# Design review: a minibinder for a MarR family regulator

The target was a DNA-binding MarR family transcriptional regulator from Mycobacteriaceae.

Target sequence: MDDGCLEFPPSDPPALDDTEQRSWQHFLDAAMRLYILLNRKLMDAHKLTLFDVLLLEMLAASHSGSARMGDLAHALMLTPSRVSQQIRRLESQGLVQRSTSNRDRRGVVATITHDGLARIRPALVTYAKAVRRHYLNQLSRPQMAALGDSSRRINTGMNHLGPPANSAKKRLAKRLPNRASKDGPS

Starting binder: MPEYEKNLRQIAKALVEGKISPERAQRLFYLVVFLTAVETPDIDENRDAVDLSDRLWEEYKASQ

Here is the predicted structure of the unmutated complex.
Amino acid sequence: MDDGCLEFPPSDPPALDDTEQRSWQHFLDAAMRLYILLNRKLMDAHKLTLFDVLLLEMLAASHSGSARMGDLAHALMLTPSRVSQQIRRLESQGLVQRSTSNRDRRGVVATITHDGLARIRPALVTYAKAVRRHYLNQLSRPQMAALGDSSRRINTGMNHLGPPANSAKKRLAKRLPNRASKDGPS
Amino acid sequence: MPEYEKNLRQIAKALVEGKISPERAQRLFYLVVFLTAVETPDIDENRDAVDLSDRLWEEYKASQ
Repeated sequence: MDDGCLEFPPSDPPALDDTEQRSWQHFLDAAMRLYILLNRKLMDAHKLTLFDVLLLEMLAASHSGSARMGDLAHALMLTPSRVSQQIRRLESQGLVQRSTSNRDRRGVVATITHDGLARIRPALVTYAKAVRRHYLNQLSRPQMAALGDSSRRINTGMNHLGPPANSAKKRLAKRLPNRASKDGPS
Repeated sequence: MPEYEKNLRQIAKALVEGKISPERAQRLFYLVVFLTAVETPDIDENRDAVDLSDRLWEEYKASQ
């Protein structure tokens, strides 16, 4: 019946002058292209997606190697269902273990395994090299500072949407746009 | 047919038919690939989405 194809918007966003349009357009293009490039390099070299690497790095950086599913979903700005899918994939590869807190019933806890730690280290090298080549090396020092400050200001303005203000957030993927809701729970 | 494939092929058709600009088509290709990565952890689907997007774009360029 309905095939769910994307609707094409009629044209450029309304009410933007030329400078505003170029600024927004370049930012969005760069963000999406960098994401796709990083994801592809990690998949090719390590059979890990960018979200795999971000999630594993979060666990590796935690004191216990562990985090609750809900905290991961909040930090990655993904739905609990989507993070649960990611954890199941990583568990099937032996990189993460799931457990439940039987005493307080607070939900699923993910813990990085020894194999997960061994896997994430070379993946982070690939990640860092790609970020340097395709992002950092394209910027002068003043441009880097301006982009960092501009990004901080934009993120601060969005904090009224309820994100936590802890260090785990600083190491997470950028905030994703909201998606239109079409279906009930999956 | 997976949702990302339907969307990518629809974009490519609109591009070839001149209904959208090449610049707009590229942005829509990037968007579909990005949303696939957000919506599924499946590495084969993610790789296939990138590969199909690249192939459709190259086919369009070759036809110009």

Every structure and effect reported here came from a model's predictions, not from measurement.

## The helices and loop facing the target

With Tyr30 to Leu, the binder was predicted to grip the target worse than the starting design. On the binder's second helix, tyrosine had rested against target Arg33 and Ile36 and hydrogen-bonded to Arg33. Leucine kept the packing but lost the bond, which probably explained the decline.

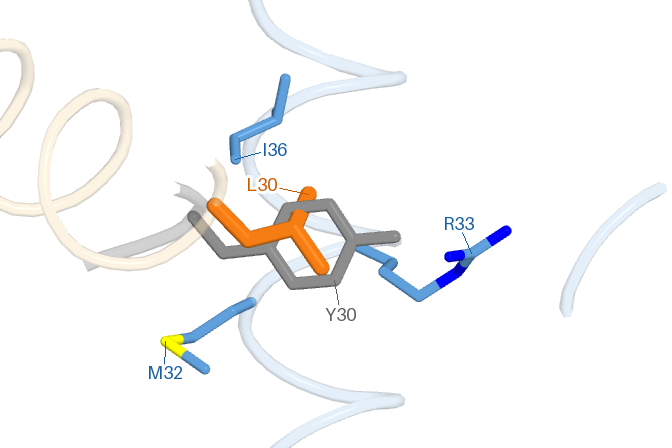
Tyr30 to Leu near target Arg33 and Ile36, with the old side chain gray, the new one orange and target residues blue. These views use one predicted model apiece and draw its polar contacts as dashes; some don't hold up in repeat predictions, and the text doesn't count them.

Val50 to Thr, on the third helix, seemed to help predicted binding, and this mutant became the current lead. Both side chains lay against target Arg40, while binder Leu28 lost contact with target Phe8. A hydroxyl may have suited the charged neighbor, though the substitution showed no hydrogen bond to it.

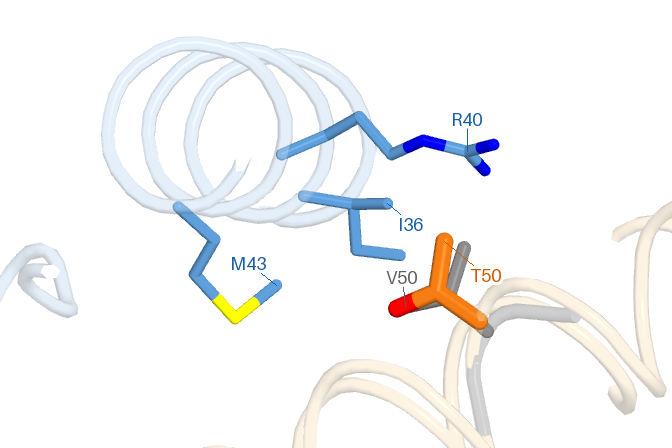
Val50 to Thr near target Ile36, Arg40 and Met43.

The binder with Glu39 to Asp roughly matched the current lead in predicted binding and was not kept. At the second helix's end, glutamate had only grazed target Arg82 and Gln85. Aspartate gained a backbone hydrogen bond to Arg82, perhaps offset by binder Tyr30 losing its bond to target Arg33.

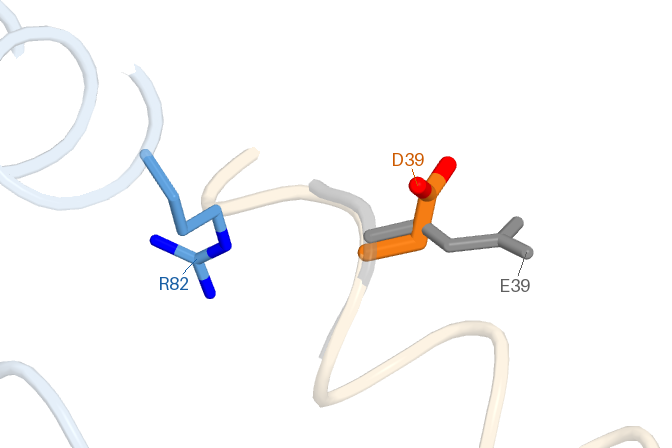
Glu39 to Asp beside target Arg82.

By the model's reckoning, the mutant combining Arg27 to Met, Pro41 to Lys and Asp51 to Lys was a far weaker binder than the current lead. The original residues had supplied salt bridges to target Asp29 and Arg40, and loop contacts around target Gln85. The mutant could not be placed reliably, so no single substitution could be blamed.

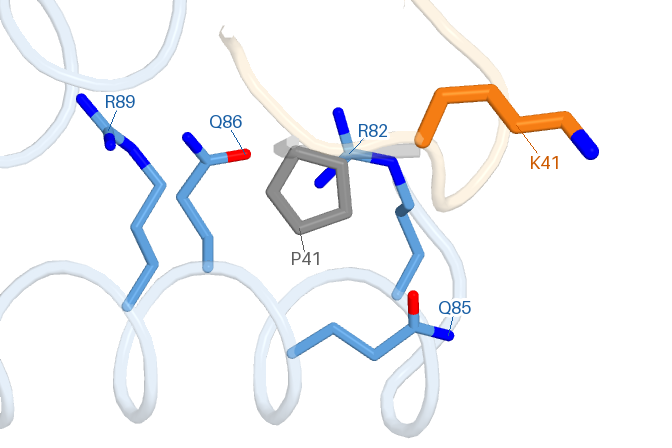
Pro41 to Lys, laid onto the earlier design's pose, with target Arg82, Gln85, Gln86 and Arg89.

Per the model, Ile43 to Thr probably impaired recognition of the target. At the start of the third helix, isoleucine had nestled among target Met43, Lys47, Leu48, Thr49 and Arg89. The smaller, more polar threonine reached only Met43 and Thr49. A new salt bridge from binder Asp42 to target Arg89 apparently could not replace that packing.

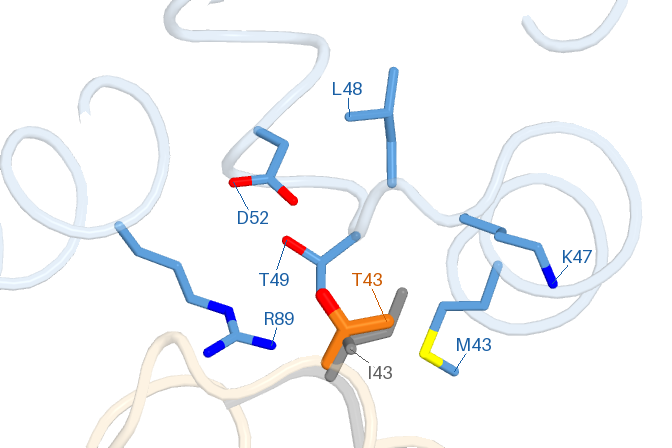
Ile43 to Thr among target Met43, Lys47, Leu48, Thr49 and Arg89.

The Arg27 to Gly mutant was predicted to bind less tightly than the current lead. Arginine had lain along target Gln25 and Asp29, pairing with the latter's charge, whereas glycine merely brushed target Met32. The lost salt bridge was a likely cause, and glycine may also have loosened the second helix.

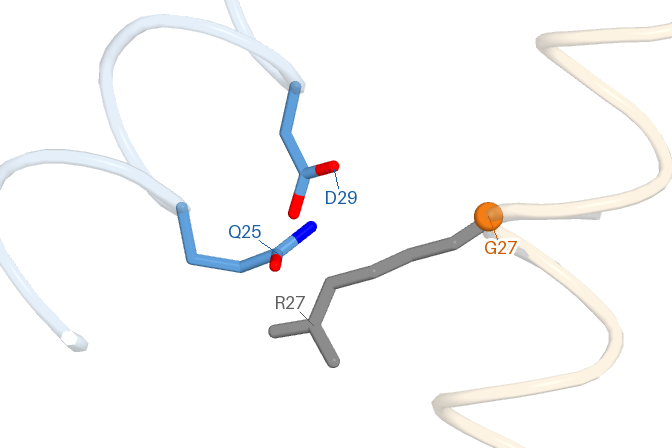
Arg27 to Gly near target Gln25 and Asp29.

With Asp51 to Lys alone, the binder's modelled grip was worse. The third helix lost a salt bridge to target Arg40, and lysine found no stable partner, plausibly because like charges repel. Binder Thr50 also left Arg40, and hydrogen bonds from binder Tyr30 and Asn46 to target Arg33 and Asn39 disappeared.

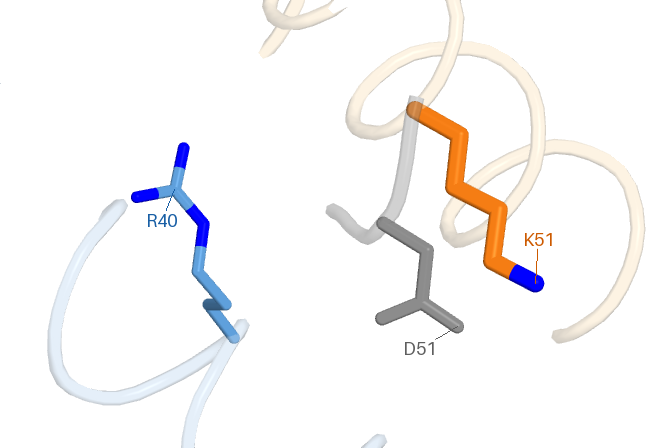
Asp51 to Lys beside target Arg40.

## Around target Asn39 and Arg82

Asn46 to Gln appeared to help computed binding and was carried into the current lead. This third-helix position kept its hydrogen bond to target Asn39 and its contact with target Met43, and now also reached target Thr49. The extra methylene probably extended the packing without sacrificing the amide's bond.

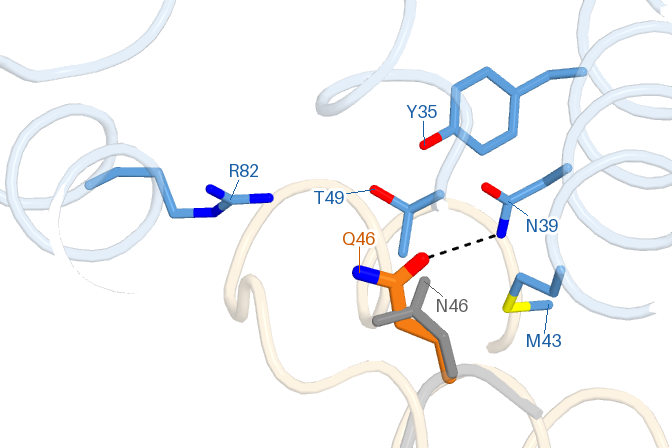
Asn46 to Gln with target Asn39, Met43 and Thr49.

The binder with Pro41 to Gln fell far short of the current lead in the prediction. Glutamine retained most of proline's loop contacts but stopped packing against target Arg89. The binder shifted, and its Ala37 and Thr40 lost backbone hydrogen bonds to target Arg82, suggesting that proline's rigid ring had held the loop in shape.

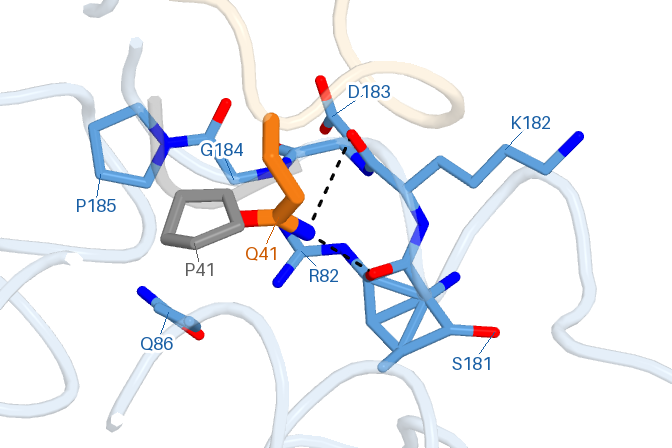
Pro41 to Gln near target Arg82, Gln86 and Ser181 through Pro185.

As the model judged it, the mutant combining Arg24 to Lys, Ala37 to Gln and Thr50 to Val was a stronger binder than the current lead, and all three substitutions were kept. On the second helix, position 24 had no lasting target contact either way. Gln37 traded alanine's contact with target Tyr35 and backbone bond to target Arg82 for packing and a hydrogen bond with target Asn39. The restored Val50 only skimmed target Ile36 and Arg40, while binder Phe34 and Val38 gained contacts with target Ile36 and Tyr35, respectively. The new amide may have helped, but its contribution was not isolated.

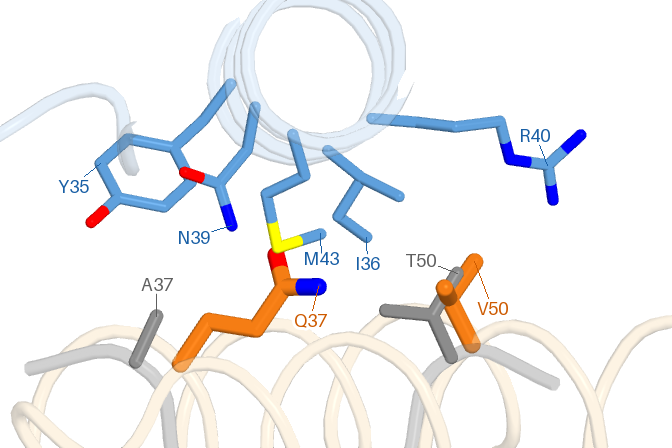
Ala37 to Gln and Thr50 to Val with target Tyr35, Ile36, Asn39 and Arg40.

## The interface edge, loop and third helix

In the model, Leu28 to Ile probably weakened recognition of the target. Neither side chain held a steady target contact from this second-helix site. Binder Arg47 lost its hydrogen bond to the backbone of target Met43, but the local contacts did not explain the result.

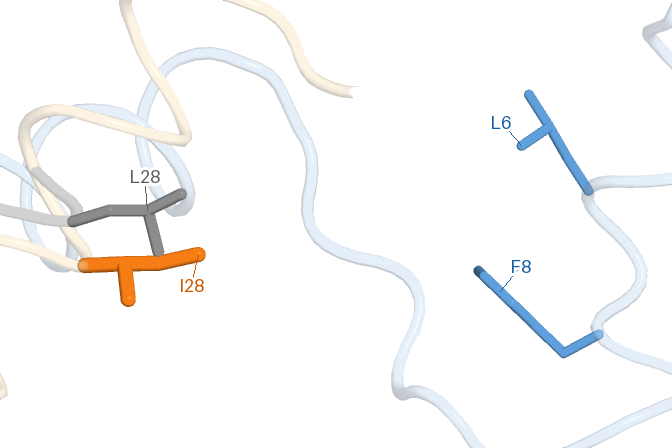
Leu28 to Ile with target Leu6 and Phe8.

The mutant with Pro41 to Lys alone was predicted to bind far less tightly than the current lead. Proline had touched target Arg82, Gln85 and Gln86 and made a backbone hydrogen bond to target Arg89; lysine retained only Gln85. Charge repulsion may have contributed, but neutral glutamine had also fared badly, pointing to proline's shape as the shared loss.

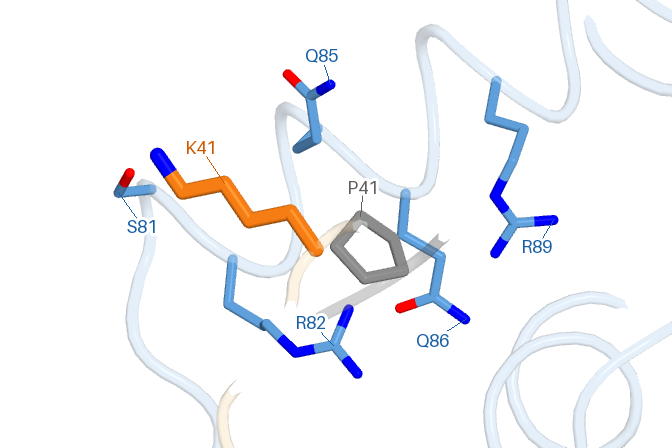
Pro41 to Lys among target Arg82, Gln85, Gln86 and Arg89.

With Gln46 to Val, the binder was computed to grip the target far worse. Valine still touched target Met43 but lost the hydrogen bond to target Asn39 and the contact with target Thr49. Asparagine and glutamine had both made that bond, so the site appeared to need a polar tip as well as reach.

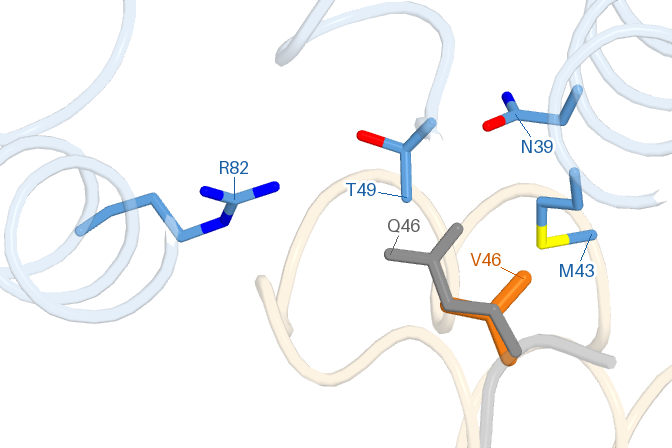
Gln46 to Val near target Asn39, Met43 and Thr49.

Asp54 to Ile seemed to hurt predicted binding severely. The third-helix aspartate had formed a salt bridge with target Arg40, which isoleucine scarcely touched. Binder Gln37 also lost its hydrogen bond to target Asn39. As at binder position 51, removing an acid near Arg40 was the likely cost.

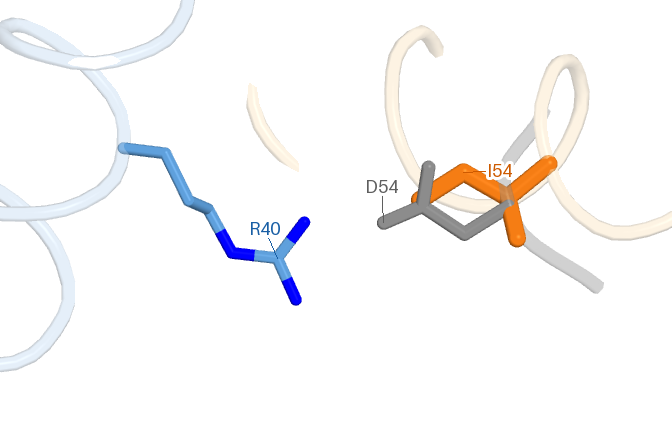
Asp54 to Ile beside target Arg40.

The binder with Leu28 to Phe was about level with the current lead in modelled binding and was not adopted. Like leucine, the ring found no steady target partner. Binder Arg27 gained a hydrogen bond to target Gln25 without evident benefit.

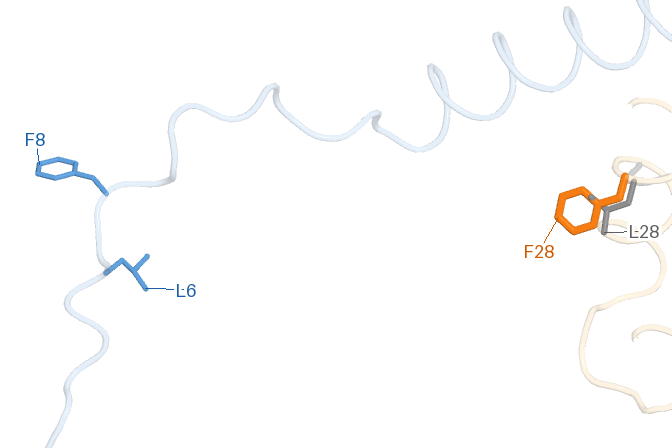
Leu28 to Phe with target Leu6 and Phe8.

## Along the target helix from Met32 to Asp44

By the model's estimate, the Val33 to Tyr mutant was a much weaker binder than the current lead. Tyrosine kept valine's contact with target Ile36 and added a hydrogen bond to target Asn39. However, its second-helix neighbors Phe34 and Val38 lost contact with target Ile36 and Tyr35, respectively, suggesting that the bulky ring disturbed the surrounding fit.

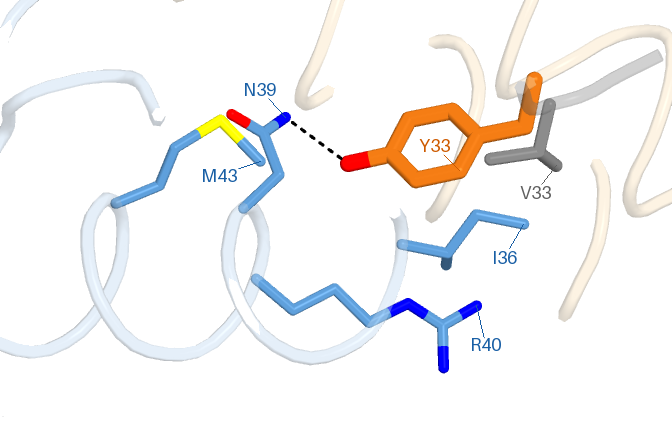
Val33 to Tyr near target Ile36 and Asn39.

According to the model, Arg47 to Met probably impaired recognition greatly. From the third helix, arginine had both touched target Met43 and hydrogen-bonded to its backbone. Methionine lay against target Arg40 and Met43, but its side chain could not donate that bond, and the added packing apparently did not compensate.

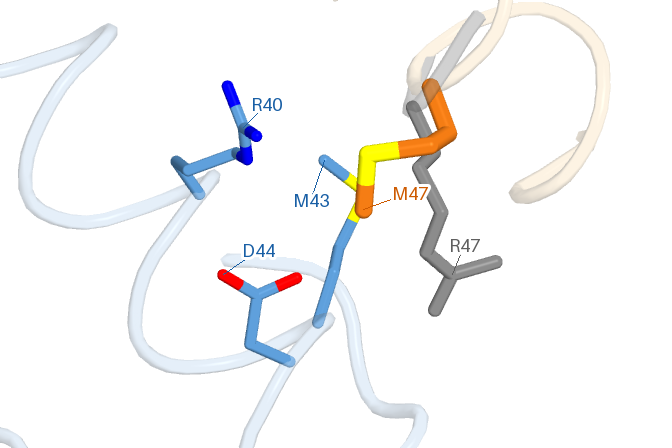
Arg47 to Met with target Arg40, Met43 and Asp44.

The Phe34 to Met mutant was expected to bind less tightly than the current lead. Both second-helix side chains touched target Met32, Tyr35 and Ile36, but binder Gln37 lost its bond to target Asn39 and binder Val38 left target Tyr35. The rigid ring may have supported this patch better than a flexible chain.

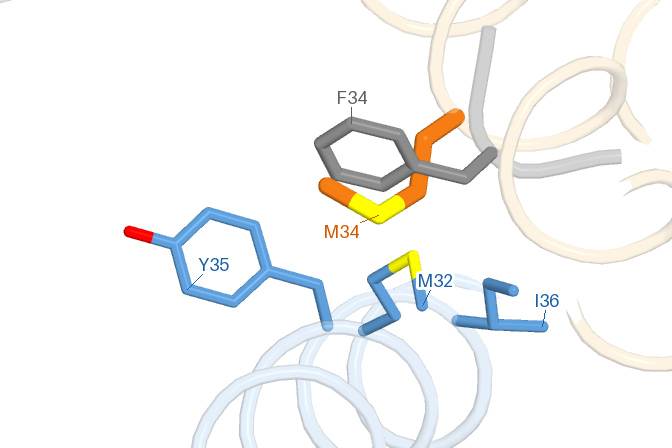
Phe34 to Met against target Met32, Tyr35 and Ile36.

## The whole interface

The best design carried Arg24 to Lys, Ala37 to Gln and Asn46 to Gln, with position 50 back at valine. It was predicted to bind far better than the start, with a confidently modelled interface.

Final binder: MPEYEKNLRQIAKALVEGKISPEKAQRLFYLVVFLTQVETPDIDEQRDAVDLSDRLWEEYKASQ

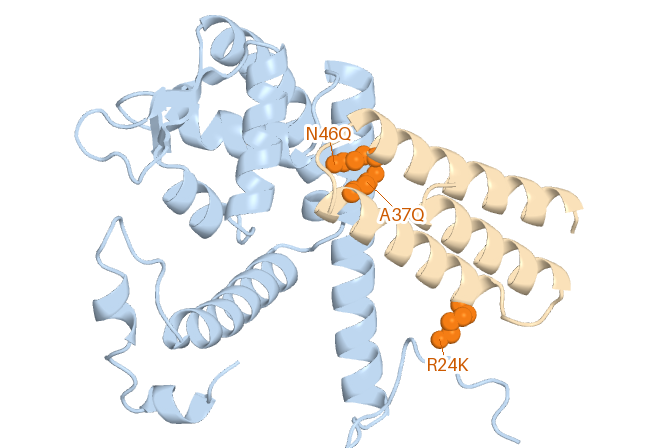
The final complex, with the target pale blue, the binder pale orange and side chains differing from the start as orange spheres.

On the binder's second helix, the predictions favored compact Val33 and aromatic Phe34 against the hydrophobic patch around target Ile36, flanked by Arg27 pairing with target Asp29 and Tyr30 bonding to target Arg33. In the loop, they strongly preferred rigid Pro41.

On the third helix, they favored hydrophobic Ile43 against target Met43 and the adjoining loop, a long amide at 46 for target Asn39, Arg47 for the backbone of target Met43, and acids near target Arg40. Binder Asp54 held that salt bridge in the final complex, and Asp51 had made one earlier. Binder Gln37 also reached target Asn39, though it was favored only as part of a combination.

The predictions argued against replacing the loop proline, adding bulk at binder position 33, putting positive charge at 51, or exchanging hydrogen-bonding and charged side chains for purely hydrophobic ones. A new contact was no assurance of better predicted binding when neighboring contacts were lost.